# Mutating a minibinder against a DNA methyltransferase

Target, DNA methyltransferase (possibly a single domain): MKYLAANFGKKLREIRKVKGVSQDKLALIADIDRSYVGRIERGEVNITLEKVYKLADALECDVTELLPLT

Starting binder: SVERQMEKYGTPEEFLRIAHAFTHAQYMSFLREDPAVAGNPTMQEVGRKLDEFKRRLDAGENVSMNTILEINETAVETFDKFVAEQEAKRAAQ

Modelled complex:
Amino acid sequence: MKYLAANFGKKLREIRKVKGVSQDKLALIADIDRSYVGRIERGEVNITLEKVYKLADALECDVTELLPLT
Amino acid sequence: SVERQMEKYGTPEEFLRIAHAFTHAQYMSFLREDPAVAGNPTMQEVGRKLDEFKRRLDAGENVSMNTILEINETAVETFDKFVAEQEAKRAAQ
Repeated sequence: MKYLAANFGKKLREIRKVKGVSQDKLALIADIDRSYVGRIERGEVNITLEKVYKLADALECDVTELLPLT
Repeated sequence: SVERQMEKYGTPEEFLRIAHAFTHAQYMSFLREDPAVAGNPTMQEVGRKLDEFKRRLDAGENVSMNTILEINETAVETFDKFVAEQEAKRAAQ
């Protein structure tokens, strides 16, 4: 459980890199603060579902690809 | 947006269950890691809301995505307040 935020951040980074999107570009498209995206990827925040959906839309992926529920 | 995700990638029921499961996993991460969670009234309320949402969903009741998104928003605020309270207590010792 202490690894949930870390697993989400790792998955976000993996998909972002596969899509060829920088952290700065992801933050711009998702309308999320640039430093906050970095903190999310490092597992340092408890992210809201609202922001998870904004990230998924910005990356043009299914939200289930981001969620570490399995 | 959640509406776009639901239209493109799944069914409303799938998304309701996913939203609940994620918020529940966040809650369980606190419950398992800090014994103060079990005695904290606002954290207990998060747990009760998640359990009630799950029971309604399993019973086939008409529950909304907005309801679980609101539960999640409140839960994250509660998690942040709990963390701040525990850090303040440790700093004061």

All structures and binding changes here are computed predictions, unconfirmed by measurement.

## 1. S29->N

Binder S29, in helix 2, rests against target M1. Provided S29->N is present, the binder's hold is predicted to loosen sharply relative to the parent, the best design so far. No reliable bound structure emerges, so the cost of the larger amide is unexplained.

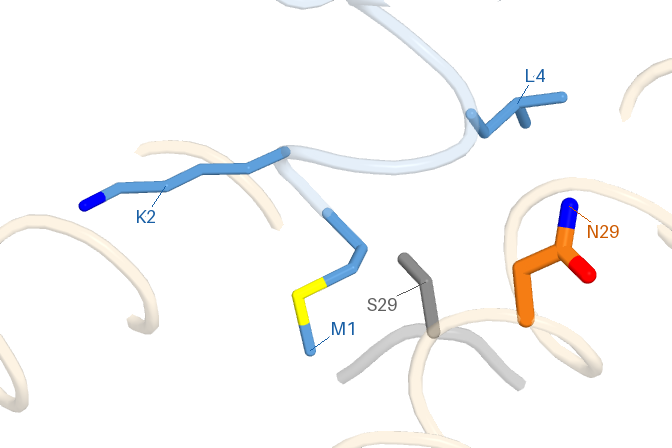
S29->N near target M1, K2 and L4, with the old side chain gray, the new one orange and target residues blue. Dashes in these pictures mark polar contacts in a single prediction; the description keeps to bonds found in a majority of the models.

## 2. V2->I, F22->Y, A25->I

Binder V2 in helix 1 touches target Y53. In helix 2, F22 sits among target L4, I47, L49, L67 and L69, and A25 meets target L4. Introduced into the parent, these mutations produce a large predicted loss in binding. The variant cannot be placed with confidence. All three add bulk, but none can be singled out here.

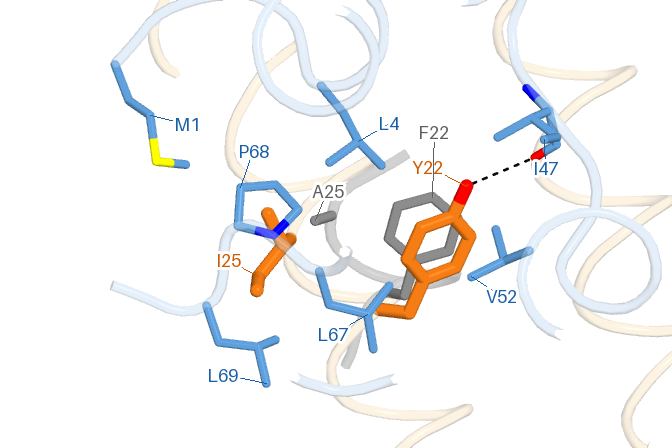
F22->Y and A25->I with target L4, I47, L67 and L69.

## 3. A19->G, M65->P, L69->I

Binder A19 in helix 2 grazes target L49 and Y53. In helix 5, binder L69 contacts both, and M65 contacts Y53. With these mutations in place, the modelled binder appears to fall far short of the parent. Its position is unresolved, though glycine and proline could both destabilize the helices facing this patch.

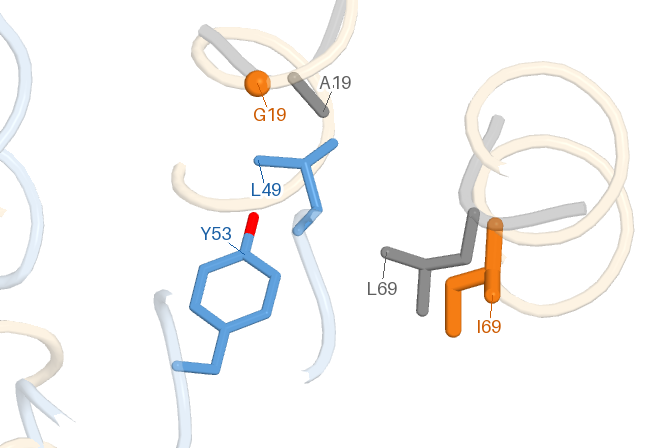
L69->I and A19->G, overlaid on the parent's pose, with target L49 and Y53.

## 4. T23->I, Q26->I, F30->S

Along binder helix 2, T23 skims target L49, Q26 touches target L4 and hydrogen-bonds to the I47 backbone, and F30 lies on target N46. The variant is predicted to associate far less readily than the parent. No dependable complex results. Losing the glutamine amide, the aromatic ring or both may be responsible.

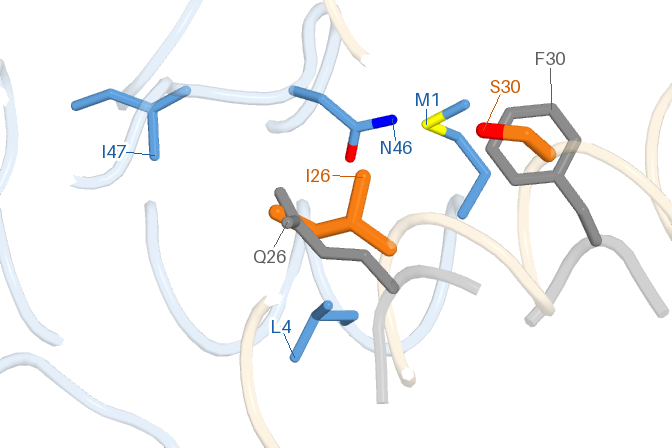
Q26->I and F30->S with target L4, N46 and I47.

## 5. F22->Y

This mutation alone adds a hydroxyl to binder F22, within the target's leucine-rich patch. Provided it is present, the binder's grip is expected to stay about the same, and the parent is kept. Y22 hydrogen-bonds to the target I47 backbone and reaches target V52 but leaves L4, plausibly an even trade. The loss in variant 2 therefore probably involves at least one of its isoleucines.

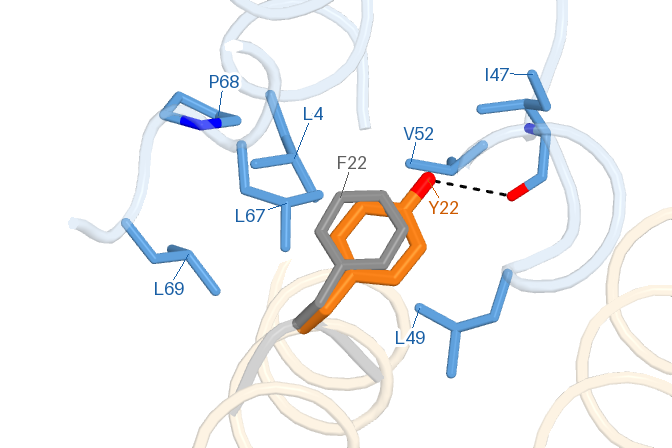
F22->Y among target L4, I47, L49, V52, L67 and L69.

## 6. Q5->S

Binder Q5, in helix 1, hydrogen-bonds to target D57 and the backbones of C61 and V63, and also packs against V63. Introduced into the parent, Q5->S produces a steep drop in computed binding. S5 touches target Y53 instead, and binder F15 and F22 lose target V63 and L4, respectively. Serine seems too short to maintain the hydrogen bonds.

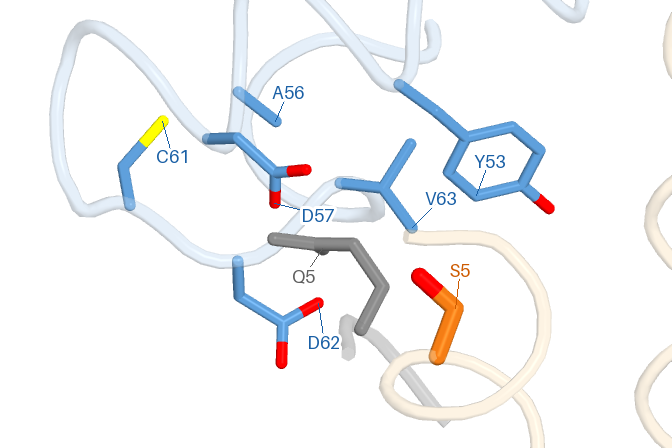
Q5->S with target Y53, D57, C61 and V63.

## 7. F30->M

Binder F30, in helix 2, covers target N46. With F30->M in place, the binder is predicted to underperform the parent by a wide margin. There is no trustworthy structure to inspect, but a flat ring may suit the asparagine amide better than a flexible chain does.

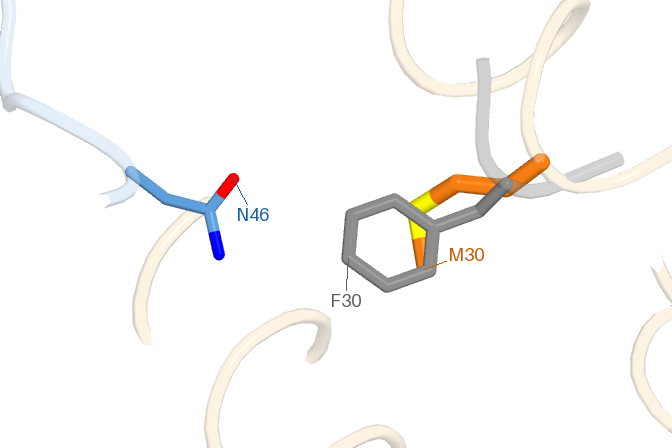
F30->M, overlaid on the parent's pose, beside target N46.

## 8. S1->D, S29->G, V76->I

The backbone of the binder's terminal S1 hydrogen-bonds to target D57, S29 meets target M1, and V76 in helix 5 contacts target N46 and T48. The variant is expected to associate much less readily than the parent, and its placement is uncertain. Repulsion from target D57, a more flexible helix 2 and crowding by isoleucine are all possible causes.

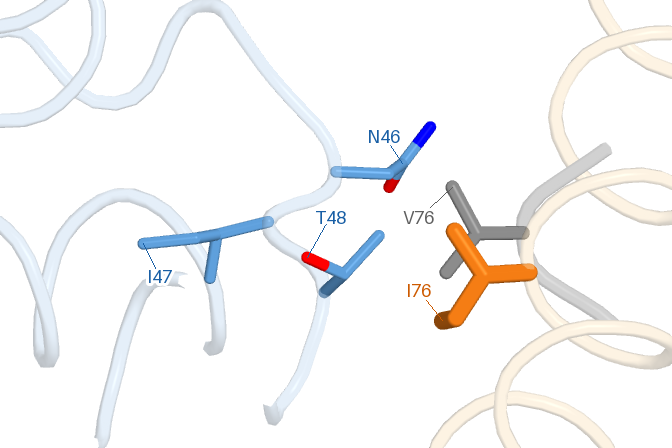
V76->I, overlaid on the parent's pose, with target N46, I47 and T48.

## 9. Q5->F, K49->L, N72->D

Binder Q5 bonds to target D57, C61 and V63, while K49 in helix 4 has no stable target contact. Binder N72 in helix 5 touches target L49 and hydrogen-bonds to its backbone. Provided all three mutations are present, predicted binding roughly holds, and the parent stays.

D72 keeps the backbone bond and adds target T48, while binder F5 and L49 make no lasting contact. Losing the Q5 bonds is thus tolerated here, unlike in variant 6. Another mutation may compensate, but the contacts do not settle this.

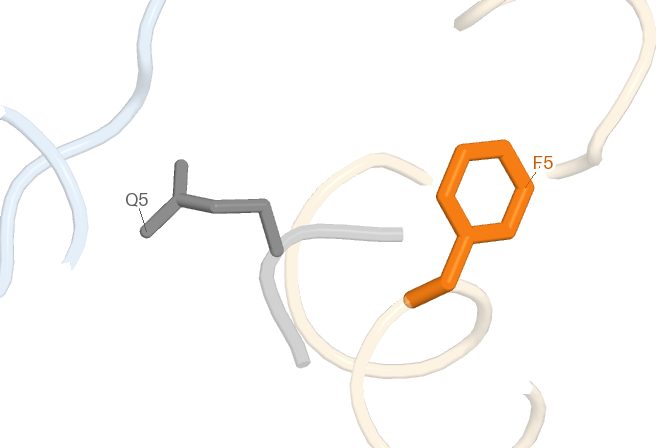
Q5->F, with the parent overlaid on the variant's pose and no target residue near enough to draw.

## 10. F22->L, V76->Y, D80->N

Binder F22 occupies the leucine-rich patch. In helix 5, V76 meets target N46 and T48, and D80 brushes N46. Introduced into the parent, the mutations produce a major loss in modelled binding, with no convincing bound arrangement. Leucine may underfill the patch, or tyrosine may be too large for the valine's site.

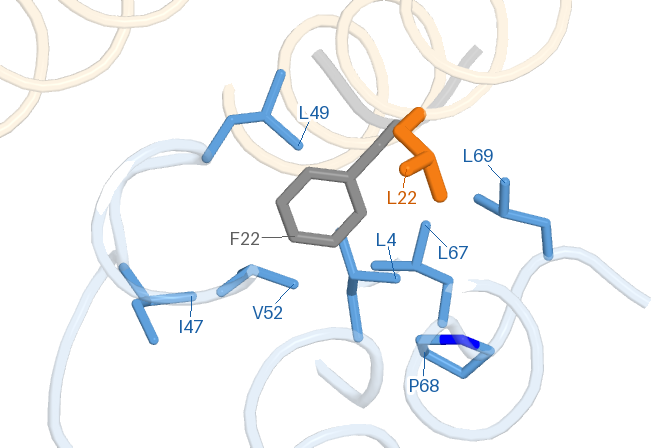
F22->L, overlaid on the parent's pose, among target L4, I47, L49, L67 and L69.

## 11. A21->W, N72->Y, E73->Q

Binder A21 in helix 2 just reaches target L69, N72 bonds to the target L49 backbone, and E73 lies near the like-charged target E50. With these mutations in place, the modelled binder appears to trail the parent badly. Its contacts cannot be assigned, but two bulky rings may outweigh any relief of charge repulsion.

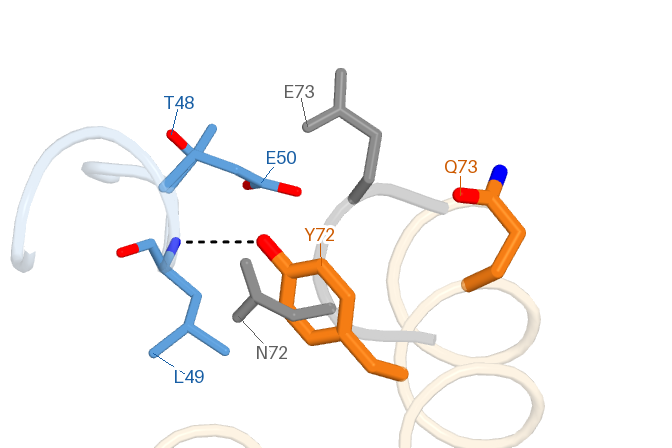
N72->Y and E73->Q with target T48, L49 and E50.

## 12. F79->Y

Binder F79, in helix 5, makes only glancing contact with target N46. The F79->Y variant is predicted to associate more readily than the parent and becomes the new parent. Y79 still only grazes N46, and binder F22 loses target I47, so the contacts do not explain the gain.

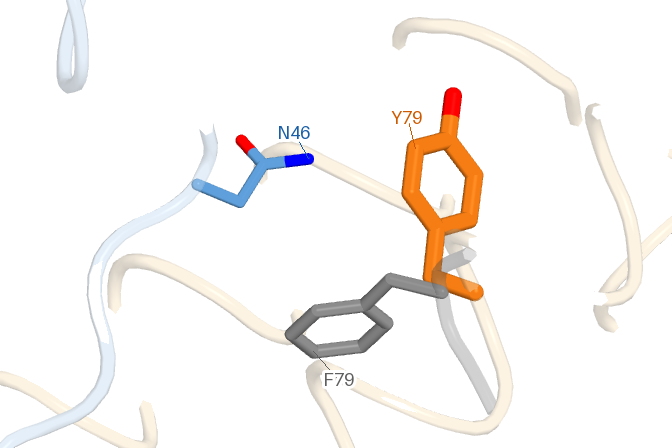
F79->Y beside target N46.

## 13. A21->Y, Q26->L, L69->I

Binder A21 skims target L69, Q26 engages target L4 and the I47 backbone, and binder L69 lies against target L49 and Y53. Provided these mutations are present, the binder's hold is expected to loosen, so they are dropped.

Y21 packs against target L69 and hydrogen-bonds to its backbone. However, L26 keeps only target L4, and binder I69 has no stable contact. The lost bond and packing probably outweigh the additions.

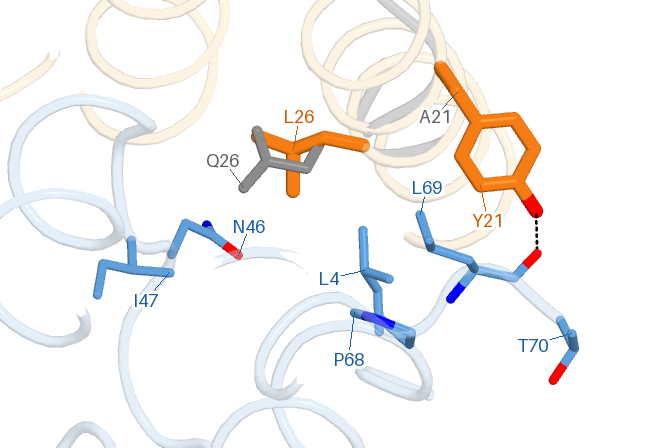
Q26->L and A21->Y with target L4, I47 and L69.

## 14. R4->K, F15->Q, A25->L

Binder R4 in helix 1 contacts target D57. In helix 2, F15 contacts target V63, and A25 now only brushes target L4 and L69. Introduced into the parent, the mutations produce a predicted gain in binding, and all are carried forward.

Q15 hydrogen-bonds to target Y53, and L25 packs against target L4 and L69. K4 scarcely reaches target D57, and binder L69 loses Y53. A polar partner for the tyrosine and fuller hydrophobic packing may both help, though neither is tested alone.

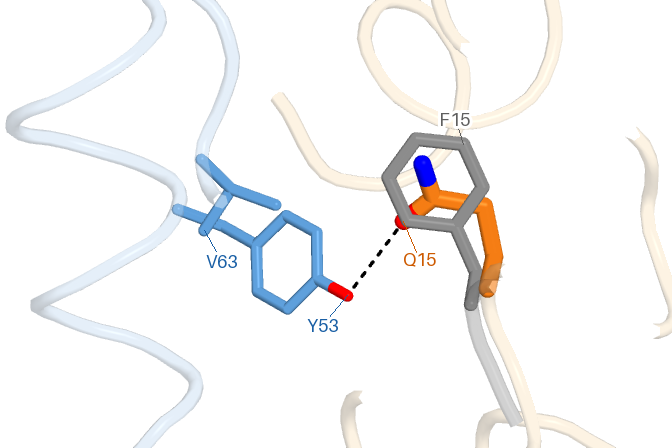
F15->Q with target Y53 and V63.

## 15. L25->M

Binder L25 rests on target L4 and L69. With L25->M in place, the binder appears to match the parent in computed binding, and leucine is retained. M25 touches the same residues, suggesting that either hydrophobic chain can span this site.

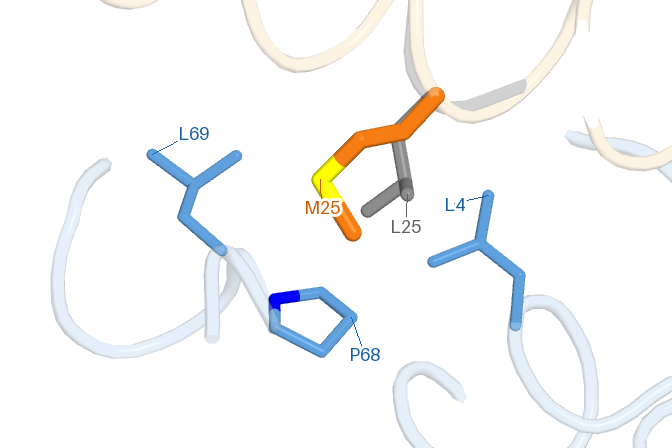
L25->M with target L4, P68 and L69.

## 16. A21->V

Binder A21 sits at the edge of contact with target L69. The A21->V variant is predicted to associate far less readily than the parent and yields no reliable complex. Valine's branching near the backbone may fit poorly in helix 2.

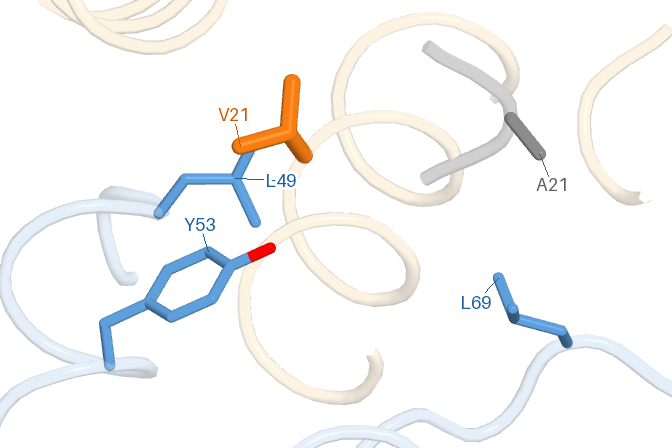
A21->V, overlaid on the parent's pose, with target L49, Y53 and L69.

## 17. V2->L

Binder V2 leans on target Y53. Provided V2->L is present, predicted binding stays about level, and the parent is unchanged. L2 meets the same ring, so its extra carbon seems to add little.

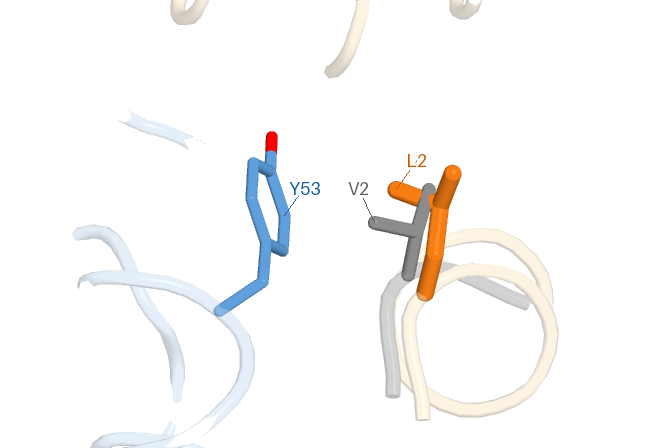
V2->L beside target Y53.

## What the predictions favor

The best design is variant 14, carrying R4->K, F15->Q, A25->L and F79->Y. It is predicted to bind far better than the starting binder, with a confidently modelled interface.

Final binder: SVEKQMEKYGTPEEQLRIAHAFTHLQYMSFLREDPAVAGNPTMQEVGRKLDEFKRRLDAGENVSMNTILEINETAVETYDKFVAEQEAKRAAQ

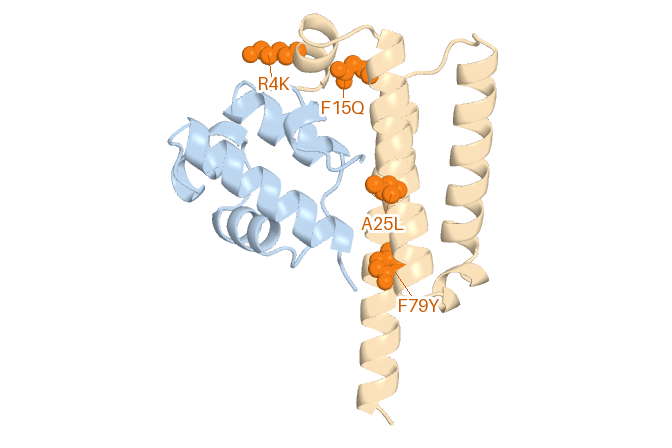
The final complex, with the target pale blue, the binder pale orange and the mutated side chains as orange spheres.

The predictions favor hydrophobic cover for target L4, L49, L67 and L69. On the binder, this means an aromatic ring at 22 (F or Y), leucine or methionine at 25, and leucine retained at 69. Valine or leucine at binder position 2 suits target Y53, while binder F30 and V76 cover target N46. Tyrosine is preferred to phenylalanine at binder position 79, for unclear reasons.

Around this packing, the best design supplies polar partners. Binder Q5, Q26 and N72 hydrogen-bond to the target backbone at C61 and V63, I47, and L49, respectively. Binder Q15 bonds to target Y53, and D80 to target N46.

The predictions disfavor Q5->S, A21->V, S29->N and F30->M individually. Glycine or proline in the contact helices, aliphatic replacements for binder Q26, and bulky rings at binder positions 72 or 76 also look risky, although that evidence comes only from combined mutations.